The starting design is an antibody Fv set against mouse StAR-related lipid transfer protein 4 (Stard4), spanning a lysine-rich strand, a helix and nearby loops.

Target: ASISTKLQNTLIQYHSIKEDEWRVAKKVKDVTVWRKPSEEFNGYLYKAQGVMDDVVNNVIDHIRPGPWRLDWDRLMTSLDVLEHFEENCCVMRYTTAGQLLNIISPREFVDFSYTVGYEEGLLSCGVSVEWSETRPEFVRGYNHPCGWFCVPLKDSPSQSLLTGYIQTDLRGMIPQSAVDTAMASTLANFYSDLRKGLR

Starting design: VH: QVQLQESGPGLVKPSQTLSLTCTVSGYSISSGYYWGWIRQHPGKGLEWIGSIYHSGSTYYNPSLKSLVTISADTSKNQFSLKLSSVTAADTAVYYCAREVDYLWSEGYMDVWGQGTTVTVSS VL: DIQMTQSPSSVSASVGDRVTITCKASQGINSYLAWYQQKPGKAPEPLIYAASYLQSGVPSRFSGSGSGTDFTLTISSLQPEDFATYYCQQSYSTPYTFGQGTKLEIK

Binder residues carry HC (heavy chain) or LC (light chain), numbered sequentially along each; unprefixed residues are the target's. Acidic side chains in CDR-H3 pair with Lys29, Arg74 and Lys196, HC Trp104 rests on Gln99 and Leu100, and CDR-L3 hydrogen-bonds along the strand around Lys27. All structures and binding effects here are predicted, not measured.

## Candidate 1

How does predicted binding shift, if at all, with HC D101E/L103Y/W104D?

Result: It shifts sharply downward. HC Glu101 keeps both salt bridges but sits near Asp193, which may repel it. HC Tyr103 trades Asn189 packing for a hydrogen bond to the Arg74 backbone, and HC Asp104 only grazes the loop that tryptophan covered. No single mutation can be blamed.

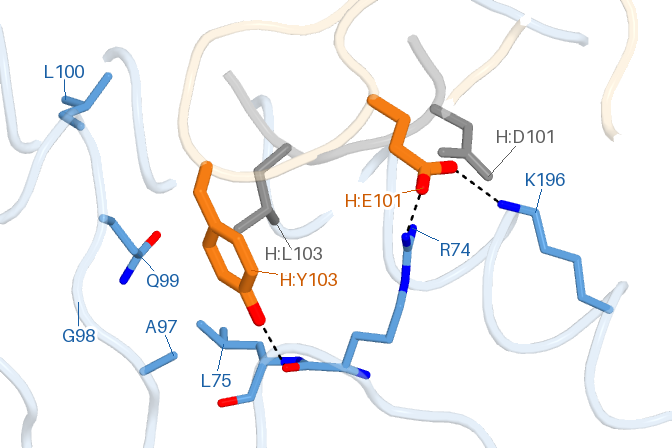
HC L103Y and D101E, with old side chains gray, new ones orange and target residues, including Arg74, Gln99 and Lys196, blue. In every panel, a dashed line is a polar contact in that particular model; the text counts only contacts that most of the models share.

## Candidate 2

Would HC L103Y/W104E/S105G strengthen the modelled grip?

Result: No, it weakens it. HC Tyr103 keeps Gln99 but loses Asn189, while HC Glu104 leaves Gln99 and bonds to the Leu100 backbone. HC Gly105, like serine, makes no lasting contact but may loosen the loop. The HC Asp101 salt bridge to Lys196 also disappears.

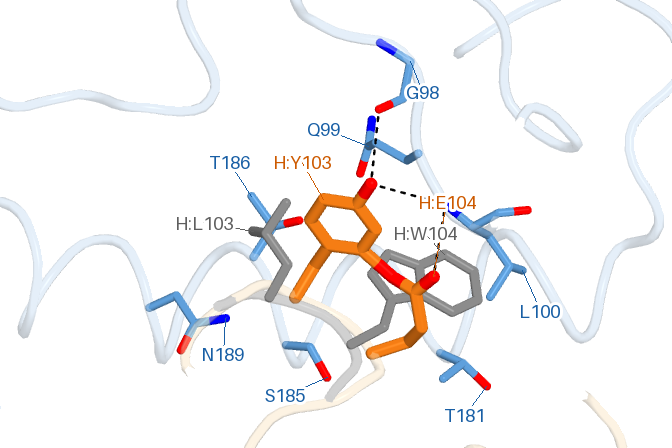
HC L103Y and W104E beside Gln99, Leu100 and Asn189.

## Candidate 3

Is binding expected to be better or worse after HC S57N/L103Y and LC Y92W?

Result: Better, and this becomes the parent sequence. LC Tyr92 lay along Val24 to Lys26; the larger tryptophan reaches from Lys26 to helical Ala184, plausibly bridging strand and helix. HC Asn57 brushes Arg195 and Lys196, and HC Tyr103 rests on Asn189. Their separate contributions are unresolved.

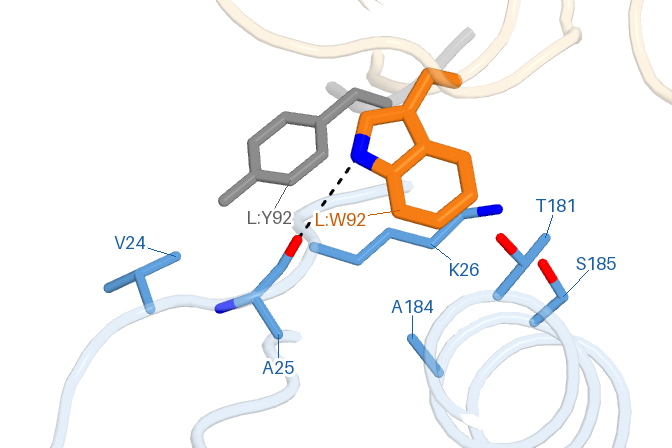
LC Y92W among Ala25, Lys26 and Ala184.

## Candidate 4

Does LC N30Y leave predicted binding better or worse than the parent sequence's?

Result: Neither; it looks about equal, and the mutation is dropped. Asparagine's hydrogen bond to Thr181 gives way to ring packing across Asp180 and Thr181, apparently an even trade.

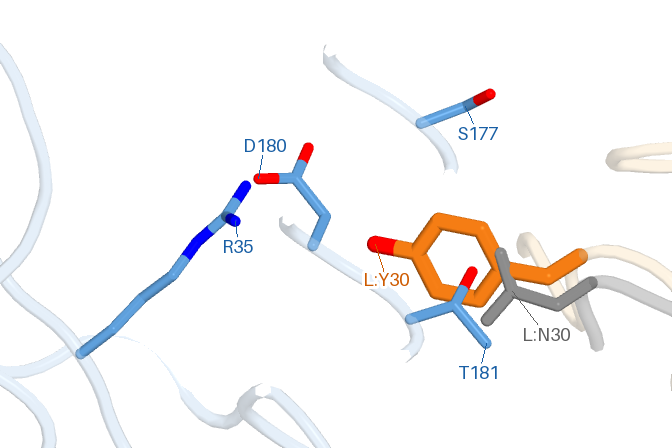
LC N30Y beside Asp180 and Thr181.

## Candidate 5

What shift, if any, is computed for HC N57S/W104Y with LC W92Y?

Result: Binding falls steeply. HC Trp104 had spanned the Leu100 loop and the helix around Thr181, whereas tyrosine holds only Leu100. LC Tyr92 regains its strand contacts but gives up Ala184, and HC Ser57 loses a faint touch. Reduced helix contact may be the common cost.

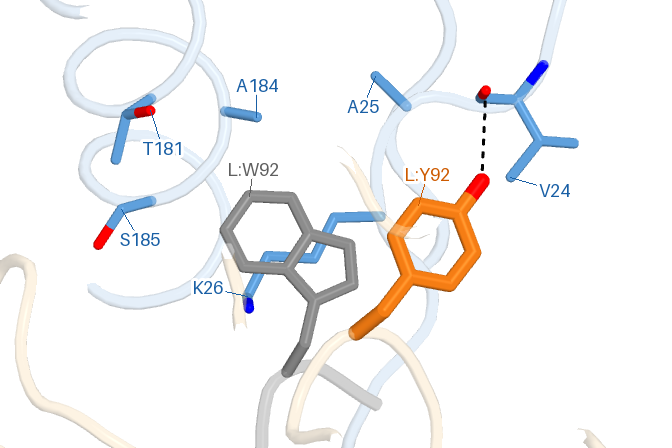
LC W92Y near Val24, Lys26 and Ala184.

## Candidate 6

Would HC N57S/W104L with LC W92Y tighten the predicted hold?

Result: No, it weakens it greatly. HC Leu104 reaches Leu100 and Thr181 but covers less than tryptophan. The two reversions again remove helix contacts, and LC Asn30 loses its Thr181 hydrogen bond, so leucine cannot be judged separately.

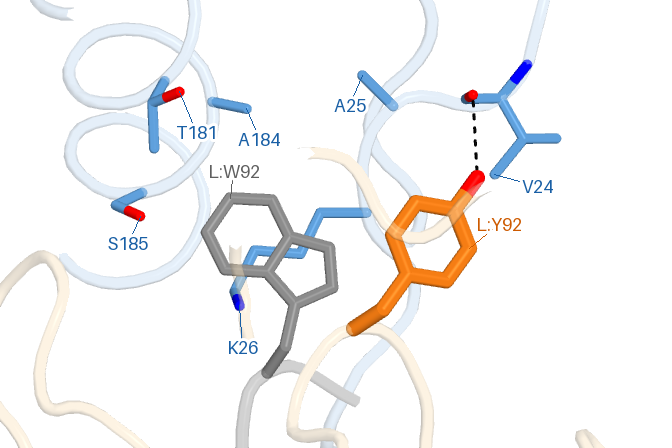
LC W92Y with Ala25, Lys26 and Thr181.

## Candidate 7

Would the modelled binder do better or worse after HC W104D/S105V?

Result: Better, and both mutations join the parent sequence. HC Asp104 surrenders tryptophan's helix packing but stays against Gln99 and Leu100, adding a hydrogen bond to the Leu100 backbone. HC Val105, like serine, has no stable contact, though its branching may steady the loop. The same aspartate sat loosely in candidate 1, so its value probably depends on its neighbours.

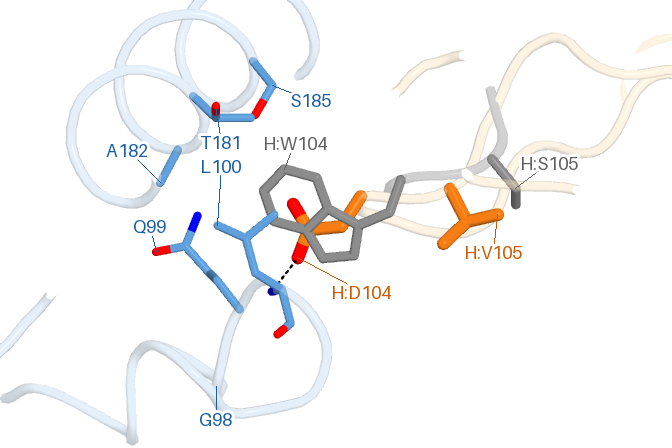
HC W104D and S105V near Gln99, Leu100 and Ser185.

## Candidate 8

Is LC S93T predicted to bind better or worse than the parent sequence?

Result: Far worse. Serine hydrogen-bonded to the Lys27 backbone. With threonine the binder cannot be placed reliably, so contacts offer no explanation.

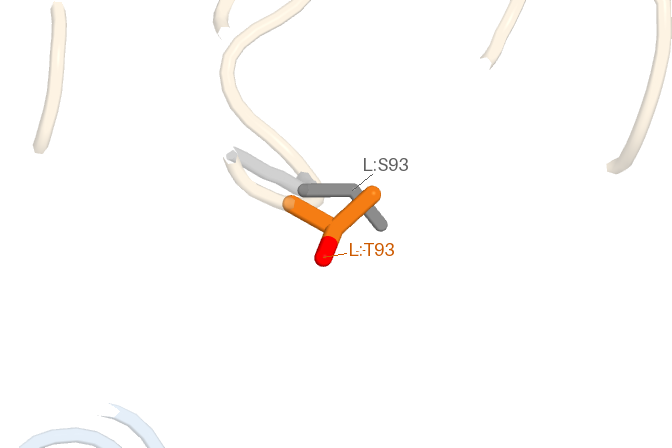
LC S93T, with the old binder overlaid on the new pose and no target residue near enough to draw.

## Candidate 9

How does computed binding move with HC Y102E and LC N30Y/S93T?

Result: It hardly moves, and the parent sequence stands. HC Glu102 grazes Arg74 as tyrosine did, and LC Tyr30 again swaps a hydrogen bond for packing. LC Thr93 keeps the bond to Lys27, so threonine is tolerated in this setting.

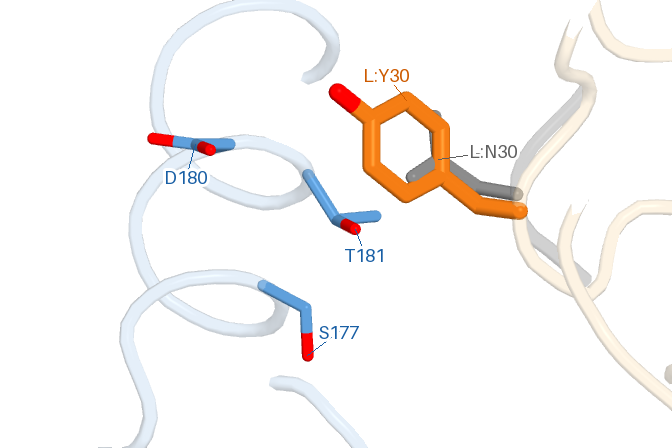
LC N30Y near Ser177, Asp180 and Thr181.

## Candidate 10

Would HC N57S/Y102E with LC A50Y strengthen the expected grip?

Result: No, it stays roughly where it was, and nothing is kept. LC Tyr50 gains contact with Leu101, HC Ser57 eases off Arg195, and HC Glu102 remains marginal. This hints that HC N57S was not the main cost in candidates 5 and 6.

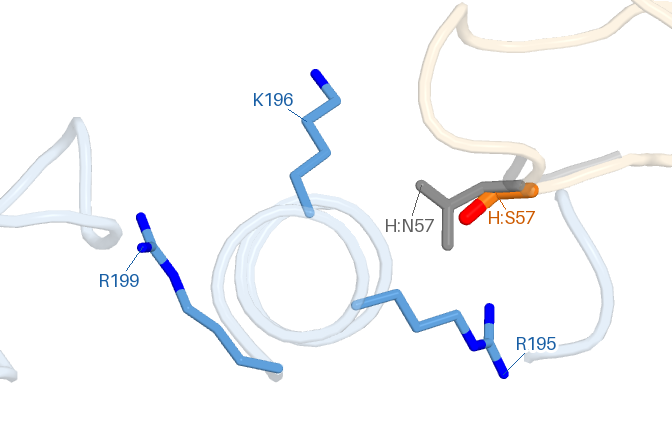
HC N57S beside Arg195, Lys196 and Arg199.

## Candidate 11

Is modelled binding better or worse after HC N57S/V105A and LC W92Y?

Result: Much worse. The pose shifts, LC Tyr92 lacks tryptophan's contacts with Thr181 and Ala184, and HC Ser57 leaves Arg195. HC position 105 stays out of steady contact. Every candidate restoring LC Tyr92 has fallen sharply, which implicates that mutation without isolating it.

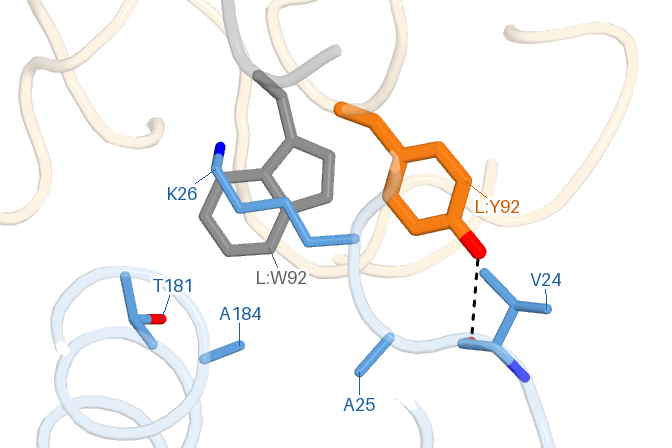
LC W92Y among Val24, Lys26, Thr181 and Ala184.

## Candidate 12

Do HC Y102E and LC N30Y/S93Y leave computed binding better or worse?

Result: Slightly better, giving a new parent sequence. LC Tyr93 replaces serine's hydrogen bond with packing against Lys26 and Lys27, whose long aliphatic stems suit an aromatic ring. The other mutations sit as in candidate 9, which differs only by having LC Thr93, so tyrosine appears to supply the small edge.

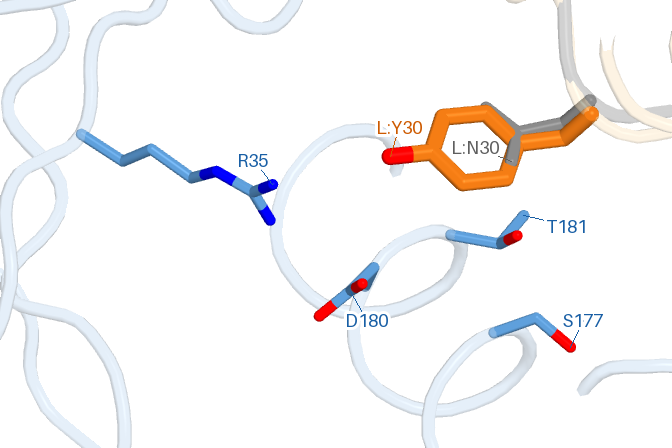
LC N30Y with Arg35, Asp180 and Thr181.

## Candidate 13

Does predicted binding shift with HC Y53W/T58H?

Result: Not appreciably, so neither is kept. HC Trp53 lies against Lys196 as tyrosine did, and HC His58, like threonine, only skims Asp30. The larger rings find no new partners.

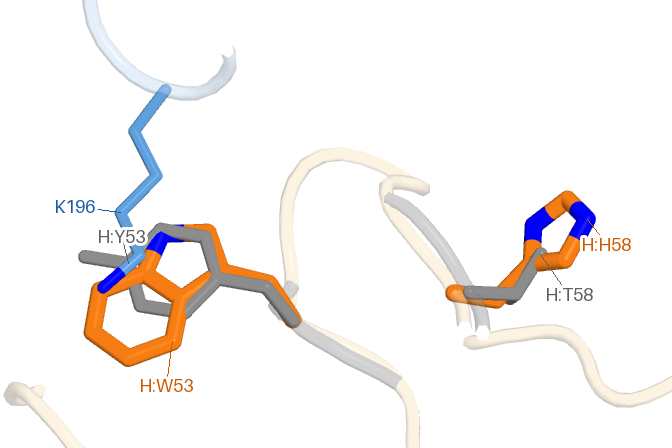
HC Y53W and T58H with Lys196.

## Candidate 14

Would HC V105T with LC K24R/Y93S firm up the modelled hold?

Result: No, it stays similar, and the parent sequence is retained. HC position 105 and LC position 24 make no lasting contact either way. LC Ser93 exchanges lysine packing for its former hydrogen bond, consistent with tyrosine's advantage being small.

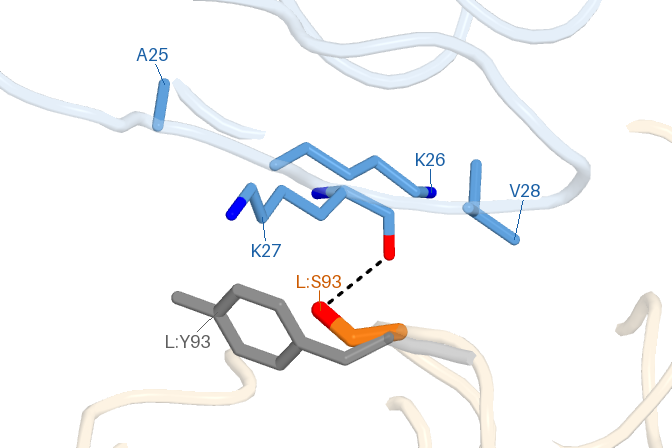
LC Y93S beside Lys26 and Lys27.

## Candidate 15

Should we expect better or worse binding after HC Y34N?

Result: Worse, in the prediction. Tyrosine lay against both Lys29 and Lys196, while the shorter asparagine scarcely reaches Lys29. The LC Tyr96 bond to Lys29 and the HC Asp101 bridge to Arg74 also go, despite new contacts elsewhere, suggesting that the ring helps organize this charged patch.

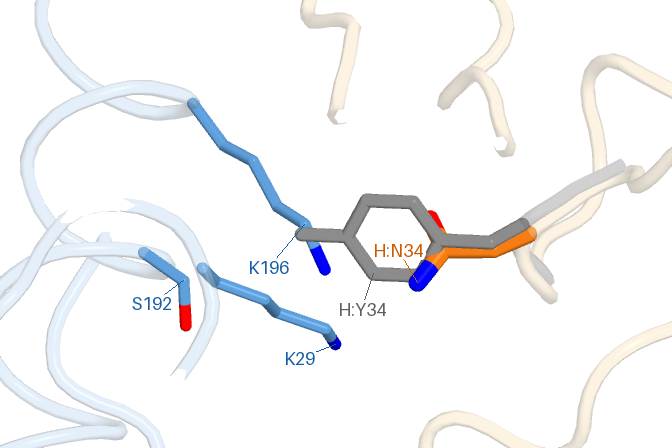
HC Y34N near Lys29, Ser192 and Lys196.

## What does this target want?

Candidate 12 is the best overall and is predicted to bind far better than the start, with a confidently modelled interface. It carries HC S57N/Y102E/L103Y/W104D/S105V and LC N30Y/Y92W/S93Y.

Final design: VH: QVQLQESGPGLVKPSQTLSLTCTVSGYSISSGYYWGWIRQHPGKGLEWIGSIYHSGNTYYNPSLKSLVTISADTSKNQFSLKLSSVTAADTAVYYCAREVDEYDVEGYMDVWGQGTTVTVSS VL: DIQMTQSPSSVSASVGDRVTITCKASQGIYSYLAWYQQKPGKAPEPLIYAASYLQSGVPSRFSGSGSGTDFTLTISSLQPEDFATYYCQQSWYTPYTFGQGTKLEIK

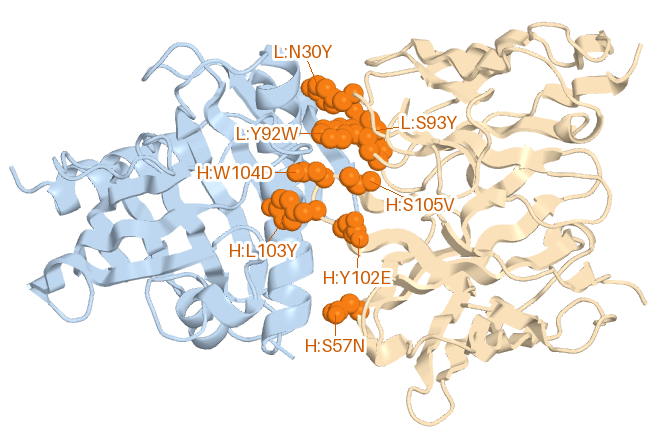
The final complex, with the target pale blue, the binder pale orange and side chains changed from the start as orange spheres.

The predictions favor meeting this basic surface with both acids and aromatic rings. HC Glu99, HC Asp101 and HC Glu106 supply salt bridges, while HC Tyr34 and HC Tyr53 lie against lysines. LC Thr94 holds the strand backbone, and the large ring of LC Trp92 links strand to helix. At the Leu100 loop, a short hydrogen-bond acceptor, HC Asp104, is favored alongside a branched residue at HC position 105.

There is more latitude at LC position 30 and HC positions 58 and 102, and only a slight preference for LC Tyr93. The predictions argue against replacing HC Tyr34 with asparagine and, less directly, against restoring LC Tyr92 or lengthening HC Asp101 toward Asp193. LC Thr93 is a risk that depends on the surrounding sequence.